# Side-chain swaps in a minibinder against an LprI-like protein

The target is a lysozyme inhibitor LprI-like N-terminal domain-containing protein from Rhodobacterales.

Target sequence: MKRLLAAMLCAFCVPSAVFSDPATECGGSSQVEIGACVAETLERVDLTVDIYLGFAMRAAEALDEITGRSSAVPALDAGQAAWSAYRDAHCDYVGATFGGGSGTAIGVDSCKIKLGRDRAEDLMRYAQ

Starting binder: MSEKIEEIRKDFLKNEEKLVKELKEDNKKSGGDPKLSHKVAKKHVKKLRELFSKFDYQMRKESQ

Co-folded model of the target and the binder:
Amino acid sequence: MKRLLAAMLCAFCVPSAVFSDPATECGGSSQVEIGACVAETLERVDLTVDIYLGFAMRAAEALDEITGRSSAVPALDAGQAAWSAYRDAHCDYVGATFGGGSGTAIGVDSCKIKLGRDRAEDLMRYAQ
Amino acid sequence: MSEKIEEIRKDFLKNEEKLVKELKEDNKKSGGDPKLSHKVAKKHVKKLRELFSKFDYQMRKESQ
Repeated sequence: MKRLLAAMLCAFCVPSAVFSDPATECGGSSQVEIGACVAETLERVDLTVDIYLGFAMRAAEALDEITGRSSAVPALDAGQAAWSAYRDAHCDYVGATFGGGSGTAIGVDSCKIKLGRDRAEDLMRYAQ
Repeated sequence: MSEKIEEIRKDFLKNEEKLVKELKEDNKKSGGDPKLSHKVAKKHVKKLRELFSKFDYQMRKESQ
């Protein structure tokens, strides 16, 4: 709790970068090794998002059955599709900010990991 | 790059991979039951948050 408050204040002063950067989580002596590690991390993040979506979808199906409405399932489907398209487009922009430089692939994958982790947490709120 | 930092990273990656494997297995065992699915998700989220908190603490400690 106290650390969470400090993290919010740290937008200006205390780096949260150690934990918020997927490249920091990956070890290795070269960009090739770091790149492979972030790509593998993204695979696990994507799997987690898919599984969490499944949990949220079951909750949405149960809700629509109870209410007799066809609303929660199609809204969750549409929201996930929109999120996926947003992530791809935004992380393509992040990649473009490298101007063709080295580290572009790591930057794109790190962007996708960050947004994927955020999405997984959001999906968990719906599965409860 | 310090040996300690590299060990912290290796431990994080190993445990993060293990948690995702457990999630896959627990999801399969739930068989689509909403109550079991909720329990699986809650357990995995809790373990994942604990793993990230530990990694953050260890890395901050080493970066001083």

Every structure and outcome here is a computed prediction, and none has been checked by experiment.

Candidate 1. Problem: In the binder's first helix, L13 rests against target C37. What does swapping L to Y at position 13 do? Solution: The candidate scores below the starting design, which remains the parent sequence, the base for further swaps. Y13 keeps C37 and hydrogen-bonds to target E40 and R44, but binder E16 stops packing on R44 and pairs with target R117. The larger ring may disturb its neighbor more than its new bonds repay.

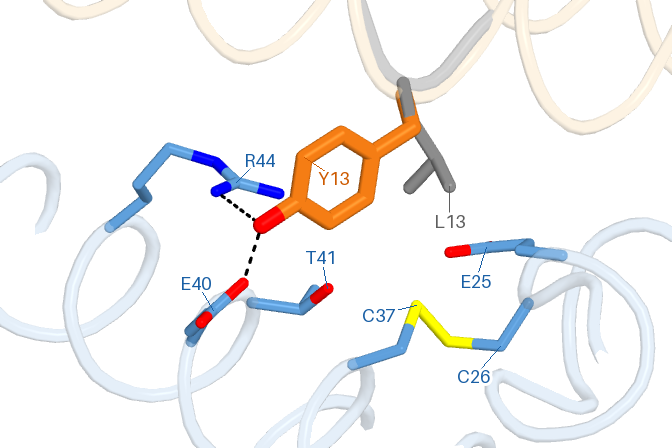
L to Y at position 13 near target C37, E40 and R44, with the old side chain gray, the new one orange and target residues blue. In every panel, a dashed line is a polar contact in that particular model; only those that persist from model to model count as bonds in the text.

Candidate 2. Problem: V45, in the binder's second helix, touches target Y52 and M124. How does V to I at position 45 fare? Solution: The swap is predicted to be neutral and is not kept. I45 touches only Y52, so the extra carbon brings no additional partner.

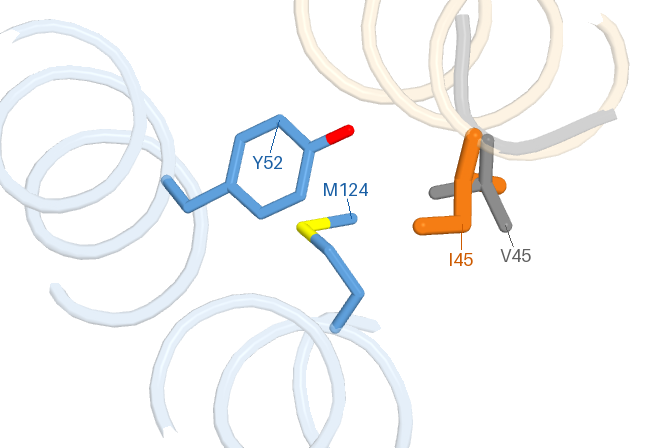
V to I at position 45, with target Y52 and M124.

Candidate 3. Problem: Binder F12 lies against target E25, and binder S37 against target F55. What follows from F to L at position 12 with S to D at position 37? Solution: Predicted affinity hardly moves, and the parent stays. Both contacts survive, and D37 adds a salt bridge to target R58. That pairing may be worth little in water, or the two swaps may offset each other.

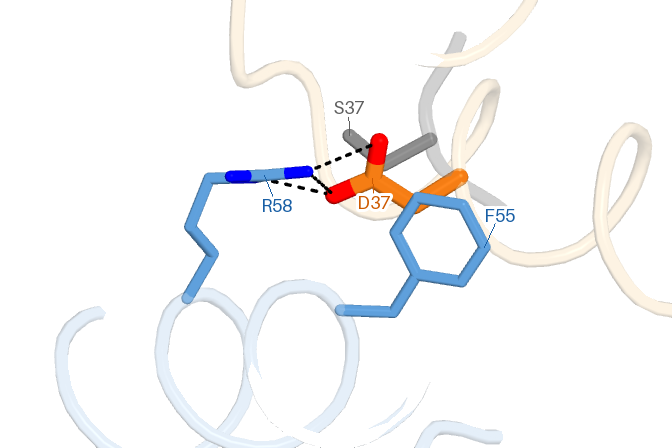
S to D at position 37, with target F55 and R58.

Candidate 4. Problem: Binder R9 hydrogen-bonds to the backbone of target T24 and leans on E25 and G27, while binder R49 forms a salt bridge with target E121. What about R to I at position 9 plus R to Y at position 49? Solution: This is a far poorer predicted binder, with no reliable placement on the target, and it is dropped. Isoleucine's side chain cannot make the bond to T24, a plausible cause, although either swap could be responsible.

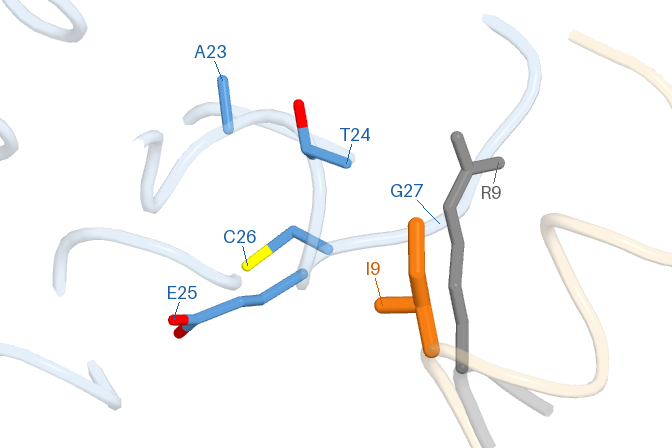
R to I at position 9, overlaid on the parent's pose beside target residues A23 to G27.

Candidate 5. Problem: Binder E6 only grazes target G27 and G28. What comes of E to W at position 6? Solution: The prediction is essentially unchanged, as is the parent. W6 finds no lasting partner, suggesting that this position lies outside the useful interface.

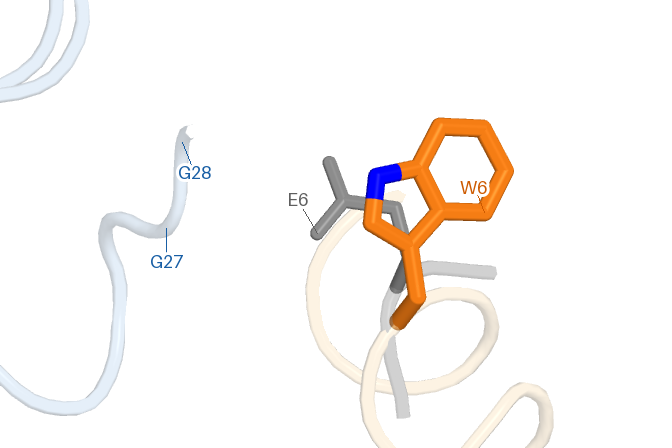
E to W at position 6, with target G27 and G28.

Candidate 6. Problem: Binder L23 nestles among target T48, I51, Y52 and F55, and binder H44 hydrogen-bonds to that same Y52. How do L to M at position 23 and H to F at position 44 perform together? Solution: They come out far behind in the prediction and are discarded. No dependable bound arrangement emerges. Methionine may fit the hydrophobic patch less well, and phenylalanine cannot replace histidine's hydrogen bond, but their effects cannot be separated.

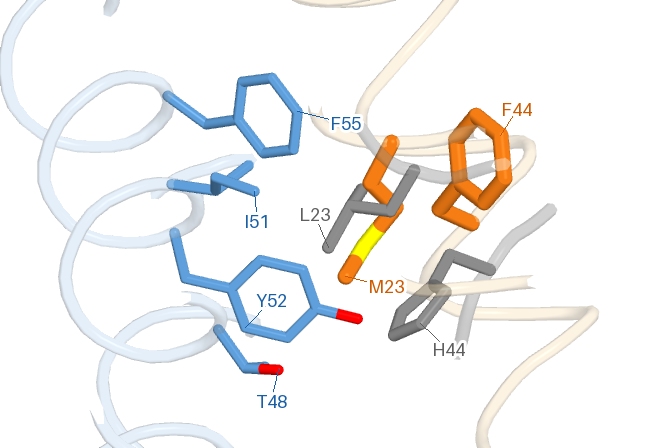
L to M at position 23 and H to F at position 44, with target T48, I51, Y52 and F55.

Candidate 7. Problem: Binder F52 sits against target F19 and R117. What is the effect of F to H at position 52? Solution: Predicted affinity is higher, and this becomes the parent sequence. H52 still touches F19 and hydrogen-bonds to both the backbone and side chain of target S20, while binder L48 also settles against F19. Histidine probably suits this loop because it offers polar atoms on a ring that can still pack.

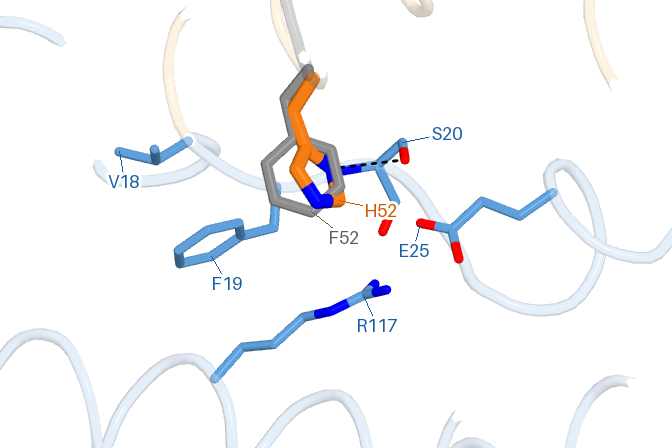
F to H at position 52, with target V18, F19, S20, E25 and R117.

Candidate 8. Problem: Binder R9 still bonds to the target T24 backbone, and binder R49 now touches target V18 as well as E121. Where do R to Q at position 9 and R to E at position 49 lead? Solution: The pair scores level with the parent and is not adopted. Q9 preserves the T24 bond, while E49 puts a negative charge near E121. The hydrogen bond therefore seems to matter more than either arginine's charge.

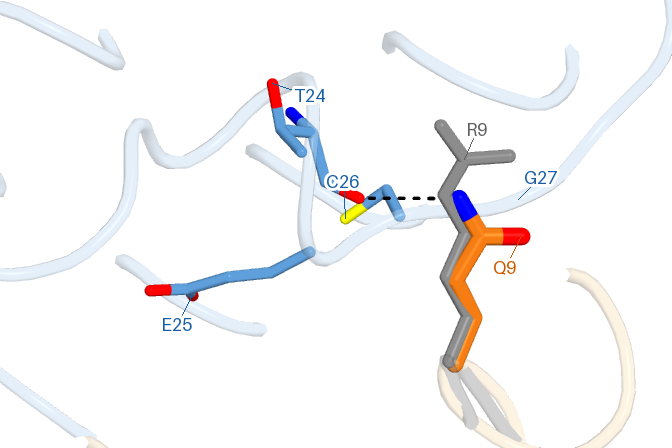
R to Q at position 9, with target T24, E25, C26 and G27.

Candidate 9. Problem: With binder R49 again touching target V18 and E121, what does R to L at position 49 do alone? Solution: It is predicted to be neutral, so the parent stands. L49 gives up the salt bridge and lies against target A17 and F19, while binder A41 loses target M124. The bridge appears to be replaceable.

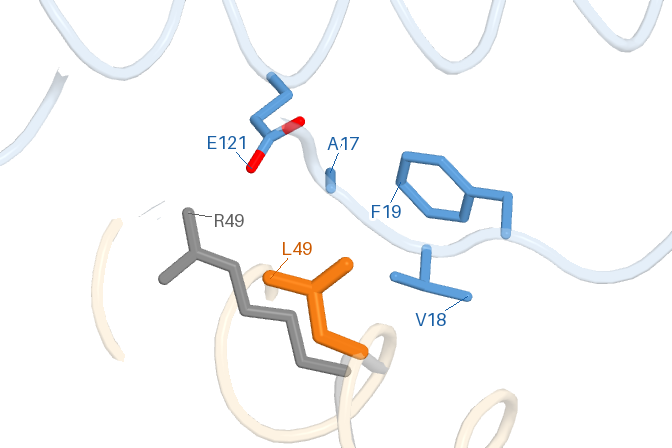
R to L at position 49, with target A17, V18, F19 and E121.

Candidate 10. Problem: Binder K24 brushes target L47 and I51. Does K to D at position 24 matter? Solution: The prediction shows no real difference, and the swap is left behind. D24 rests against L47. Reversing the charge probably counts for little because these target neighbors are uncharged and only lightly engaged.

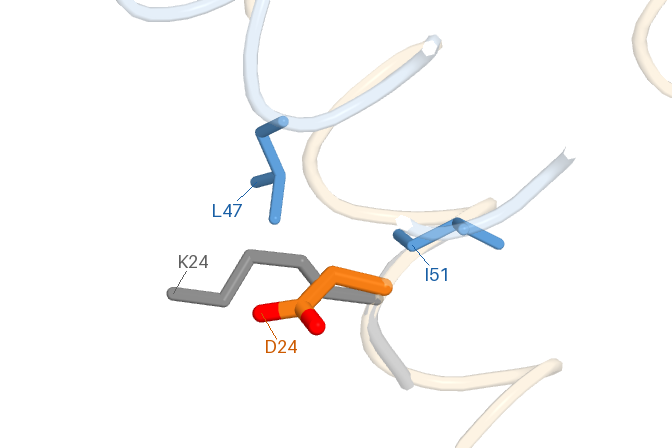
K to D at position 24, with target L47 and I51.

Candidate 11. Problem: Neither P34 nor S63, toward opposite ends of the binder's second helix, holds a steady contact with the target. What happens with P to L at position 34 and S to Q at position 63? Solution: The candidate comes out ahead in the prediction, and both swaps enter the parent sequence. L34 reaches target R58 and A59, whereas Q63 remains unengaged. Leucine's added packing is the likelier explanation, though neither swap is tested alone.

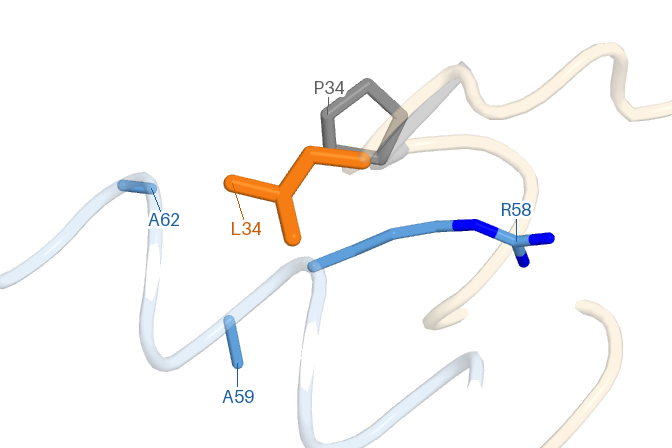
P to L at position 34, with target R58, A59 and A62.

Candidate 12. Problem: Binder F12 contacts target E25, and binder L48 contacts target F19. How does the design respond to F to M at position 12 and L to V at position 48? Solution: Predicted affinity holds steady, and neither is kept. Each new residue retains the old partner, so these positions seem to accept several hydrophobic shapes.

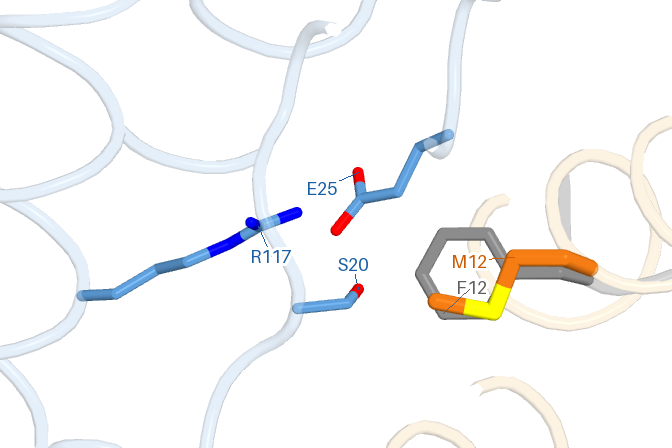
F to M at position 12, with target S20, E25 and R117.

Candidate 13. Problem: Binder E16 forms salt bridges with target R44 and R117 but lies near the negative target E25, and binder H38 touches target Q128. What do E to D at position 16 and H to Q at position 38 bring? Solution: The result is a better predicted binder and the new parent sequence. D16 packs and pairs with R44, no longer close to E25, and Q38 keeps Q128. The shorter acid may relieve repulsion, but the credit belongs to the two swaps together.

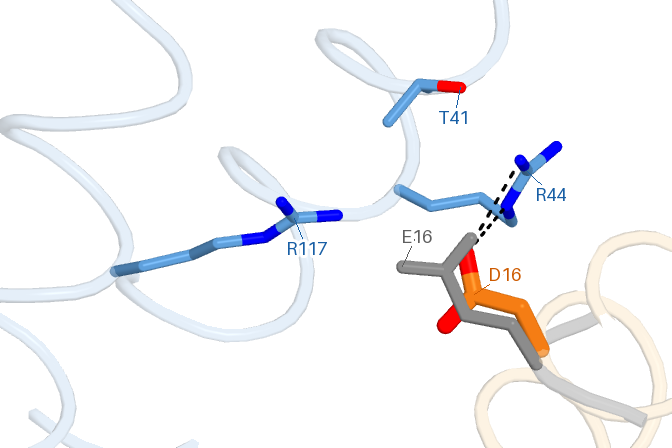
E to D at position 16, with target T41, R44 and R117.

Candidate 14. Problem: Binder L23 fills the patch of target T48, I51, Y52 and F55, while binder R60 has no stable partner. What results from L to Y at position 23 with R to P at position 60? Solution: Predicted affinity is much lower, the binder has no trustworthy position, and the parent is retained. Tyrosine may crowd the patch, and proline may disrupt the second helix. Either could be enough.

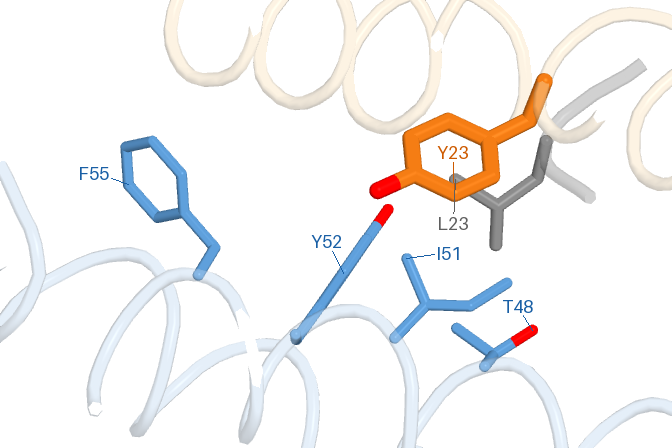
L to Y at position 23, with target T48, I51, Y52 and F55.

Candidate 15. Problem: The binder's own F55 lies against target S20, T24 and E25. How does F to W at position 55 turn out? Solution: The swap is predicted to be strongly deleterious and is rejected. W55 keeps T24 and E25 but loses S20. Binder R9 shifts its bond from the T24 backbone to that of E25, and binder L23 and N27 lose target F55. Despite some new contacts elsewhere, the bulkier ring seems to nudge the whole binder into a poorer fit.

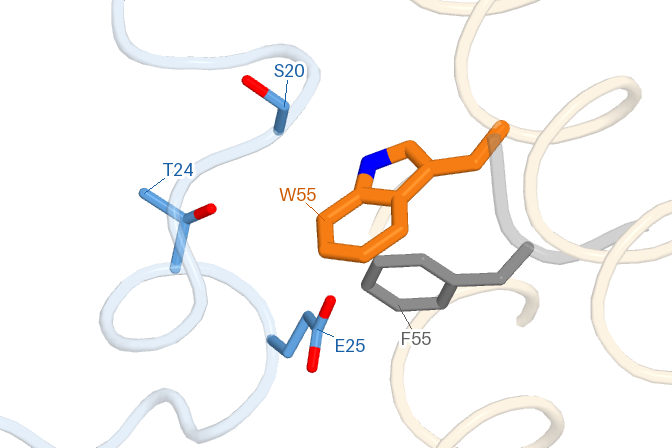
F to W at position 55, with target S20, T24 and E25.

Candidate 16. Problem: Binder S37 touches target F55 and now hydrogen-bonds to R58, and binder R49 pairs with target E121. What about S to K at position 37 and R to A at position 49? Solution: The prediction is a tie, leaving the parent in place. K37 lies along F55 and R58, and A49 has no regular contact. Target R58 trades its bonds to binder S37 and N27 for one to the binder's G32 backbone, which may compensate.

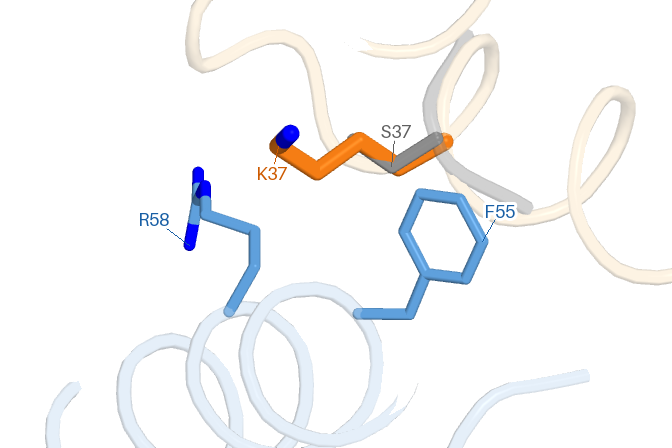
S to K at position 37, with target F55 and R58.

Candidate 17. Problem: Binder L48 touches only target F19. What does L to W at position 48 change? Solution: It scores about the same as the parent and is not carried forward. W48 spreads across target F19, Y52, R117, A120 and E121. There is apparently room for it, but the contacts do not explain why the wider coverage earns nothing.

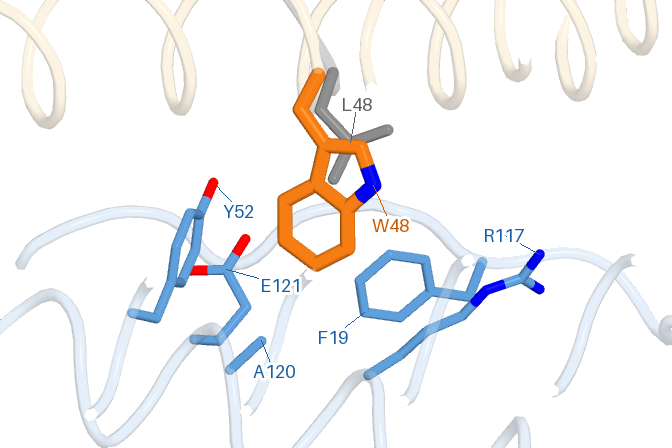
L to W at position 48, with target F19, Y52, R117, A120 and E121.

Candidate 18. Problem: Binder D16 pairs with target R44, and binder V45 rests on target M124. How do D to K at position 16 and V to K at position 45 fare? Solution: The candidate scores far below the parent and is set aside. K16 loses the salt bridge and sits near the positive target R117, while K45 stays on M124. Repulsion is a likely contributor, though placing a charge against methionine may also cost something.

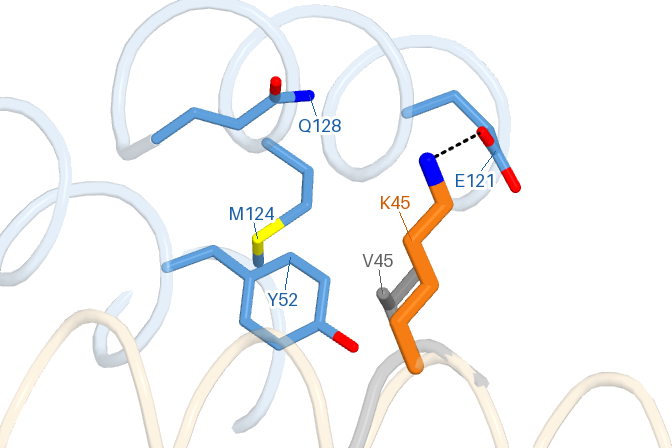
V to K at position 45, with target Y52, E121, M124 and Q128.

Candidate 19. Problem: Near the binder's C-terminus, M59 touches target T24. What is the outcome of M to F at position 59? Solution: It falls far behind in the prediction, and the parent stays. F59 still meets T24, but binder R9 moves to the backbone of target E25 and C26, and binder L23 and N27 lose target F55. The resemblance to candidate 15 suggests that extra ring bulk beside T24 displaces the binder.

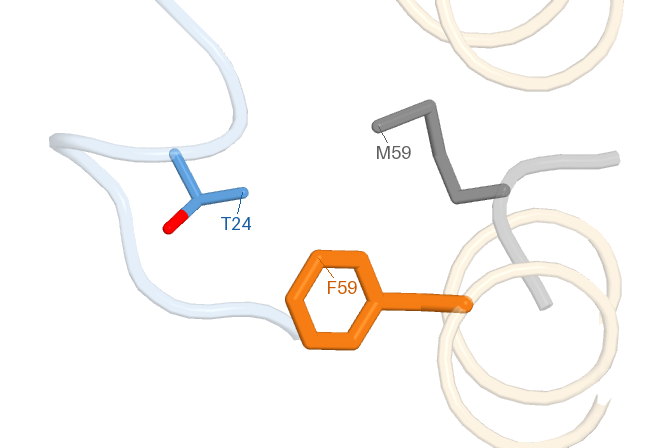
M to F at position 59, with target T24.

The best design is candidate 13, a far better predicted binder than the start, with a confidently modelled interface. It carries E to D at position 16, P to L at 34, H to Q at 38, F to H at 52 and S to Q at 63.

Final binder: MSEKIEEIRKDFLKNDEKLVKELKEDNKKSGGDLKLSQKVAKKHVKKLRELHSKFDYQMRKEQQ

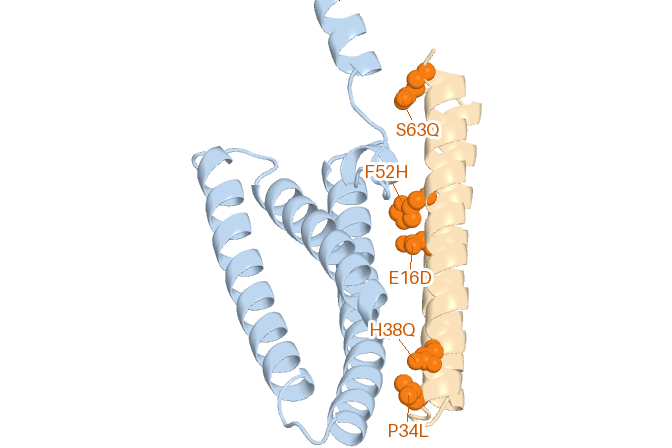
The final complex, with the target pale blue, the binder pale orange and side chains that differ from the start as orange spheres.

For this target, the predictions favor a hydrophobic center flanked by well-placed polar groups. In the center, binder L23, V40, A41 and V45 cover the surface around target I51, Y52, F55 and M124, with binder H44 bonding to Y52 and L34 extending the packing to target R58 and A59. Around it, they favor histidine at binder position 52 for target F19 and S20, a short acid at 16 for target R44, and a donor such as arginine or glutamine at 9 for the target T24 backbone.

Binder positions 6, 12, 24, 37 and 48 tolerate variety, and the salt bridge at 49 looks optional. The predictions argue against tyrosine at 13, tryptophan at 55 and phenylalanine at 59. On the weaker evidence of paired swaps, they also discourage replacing L23 or H44, removing the donor at 9, placing lysine at 16 or 45, and putting proline at 60.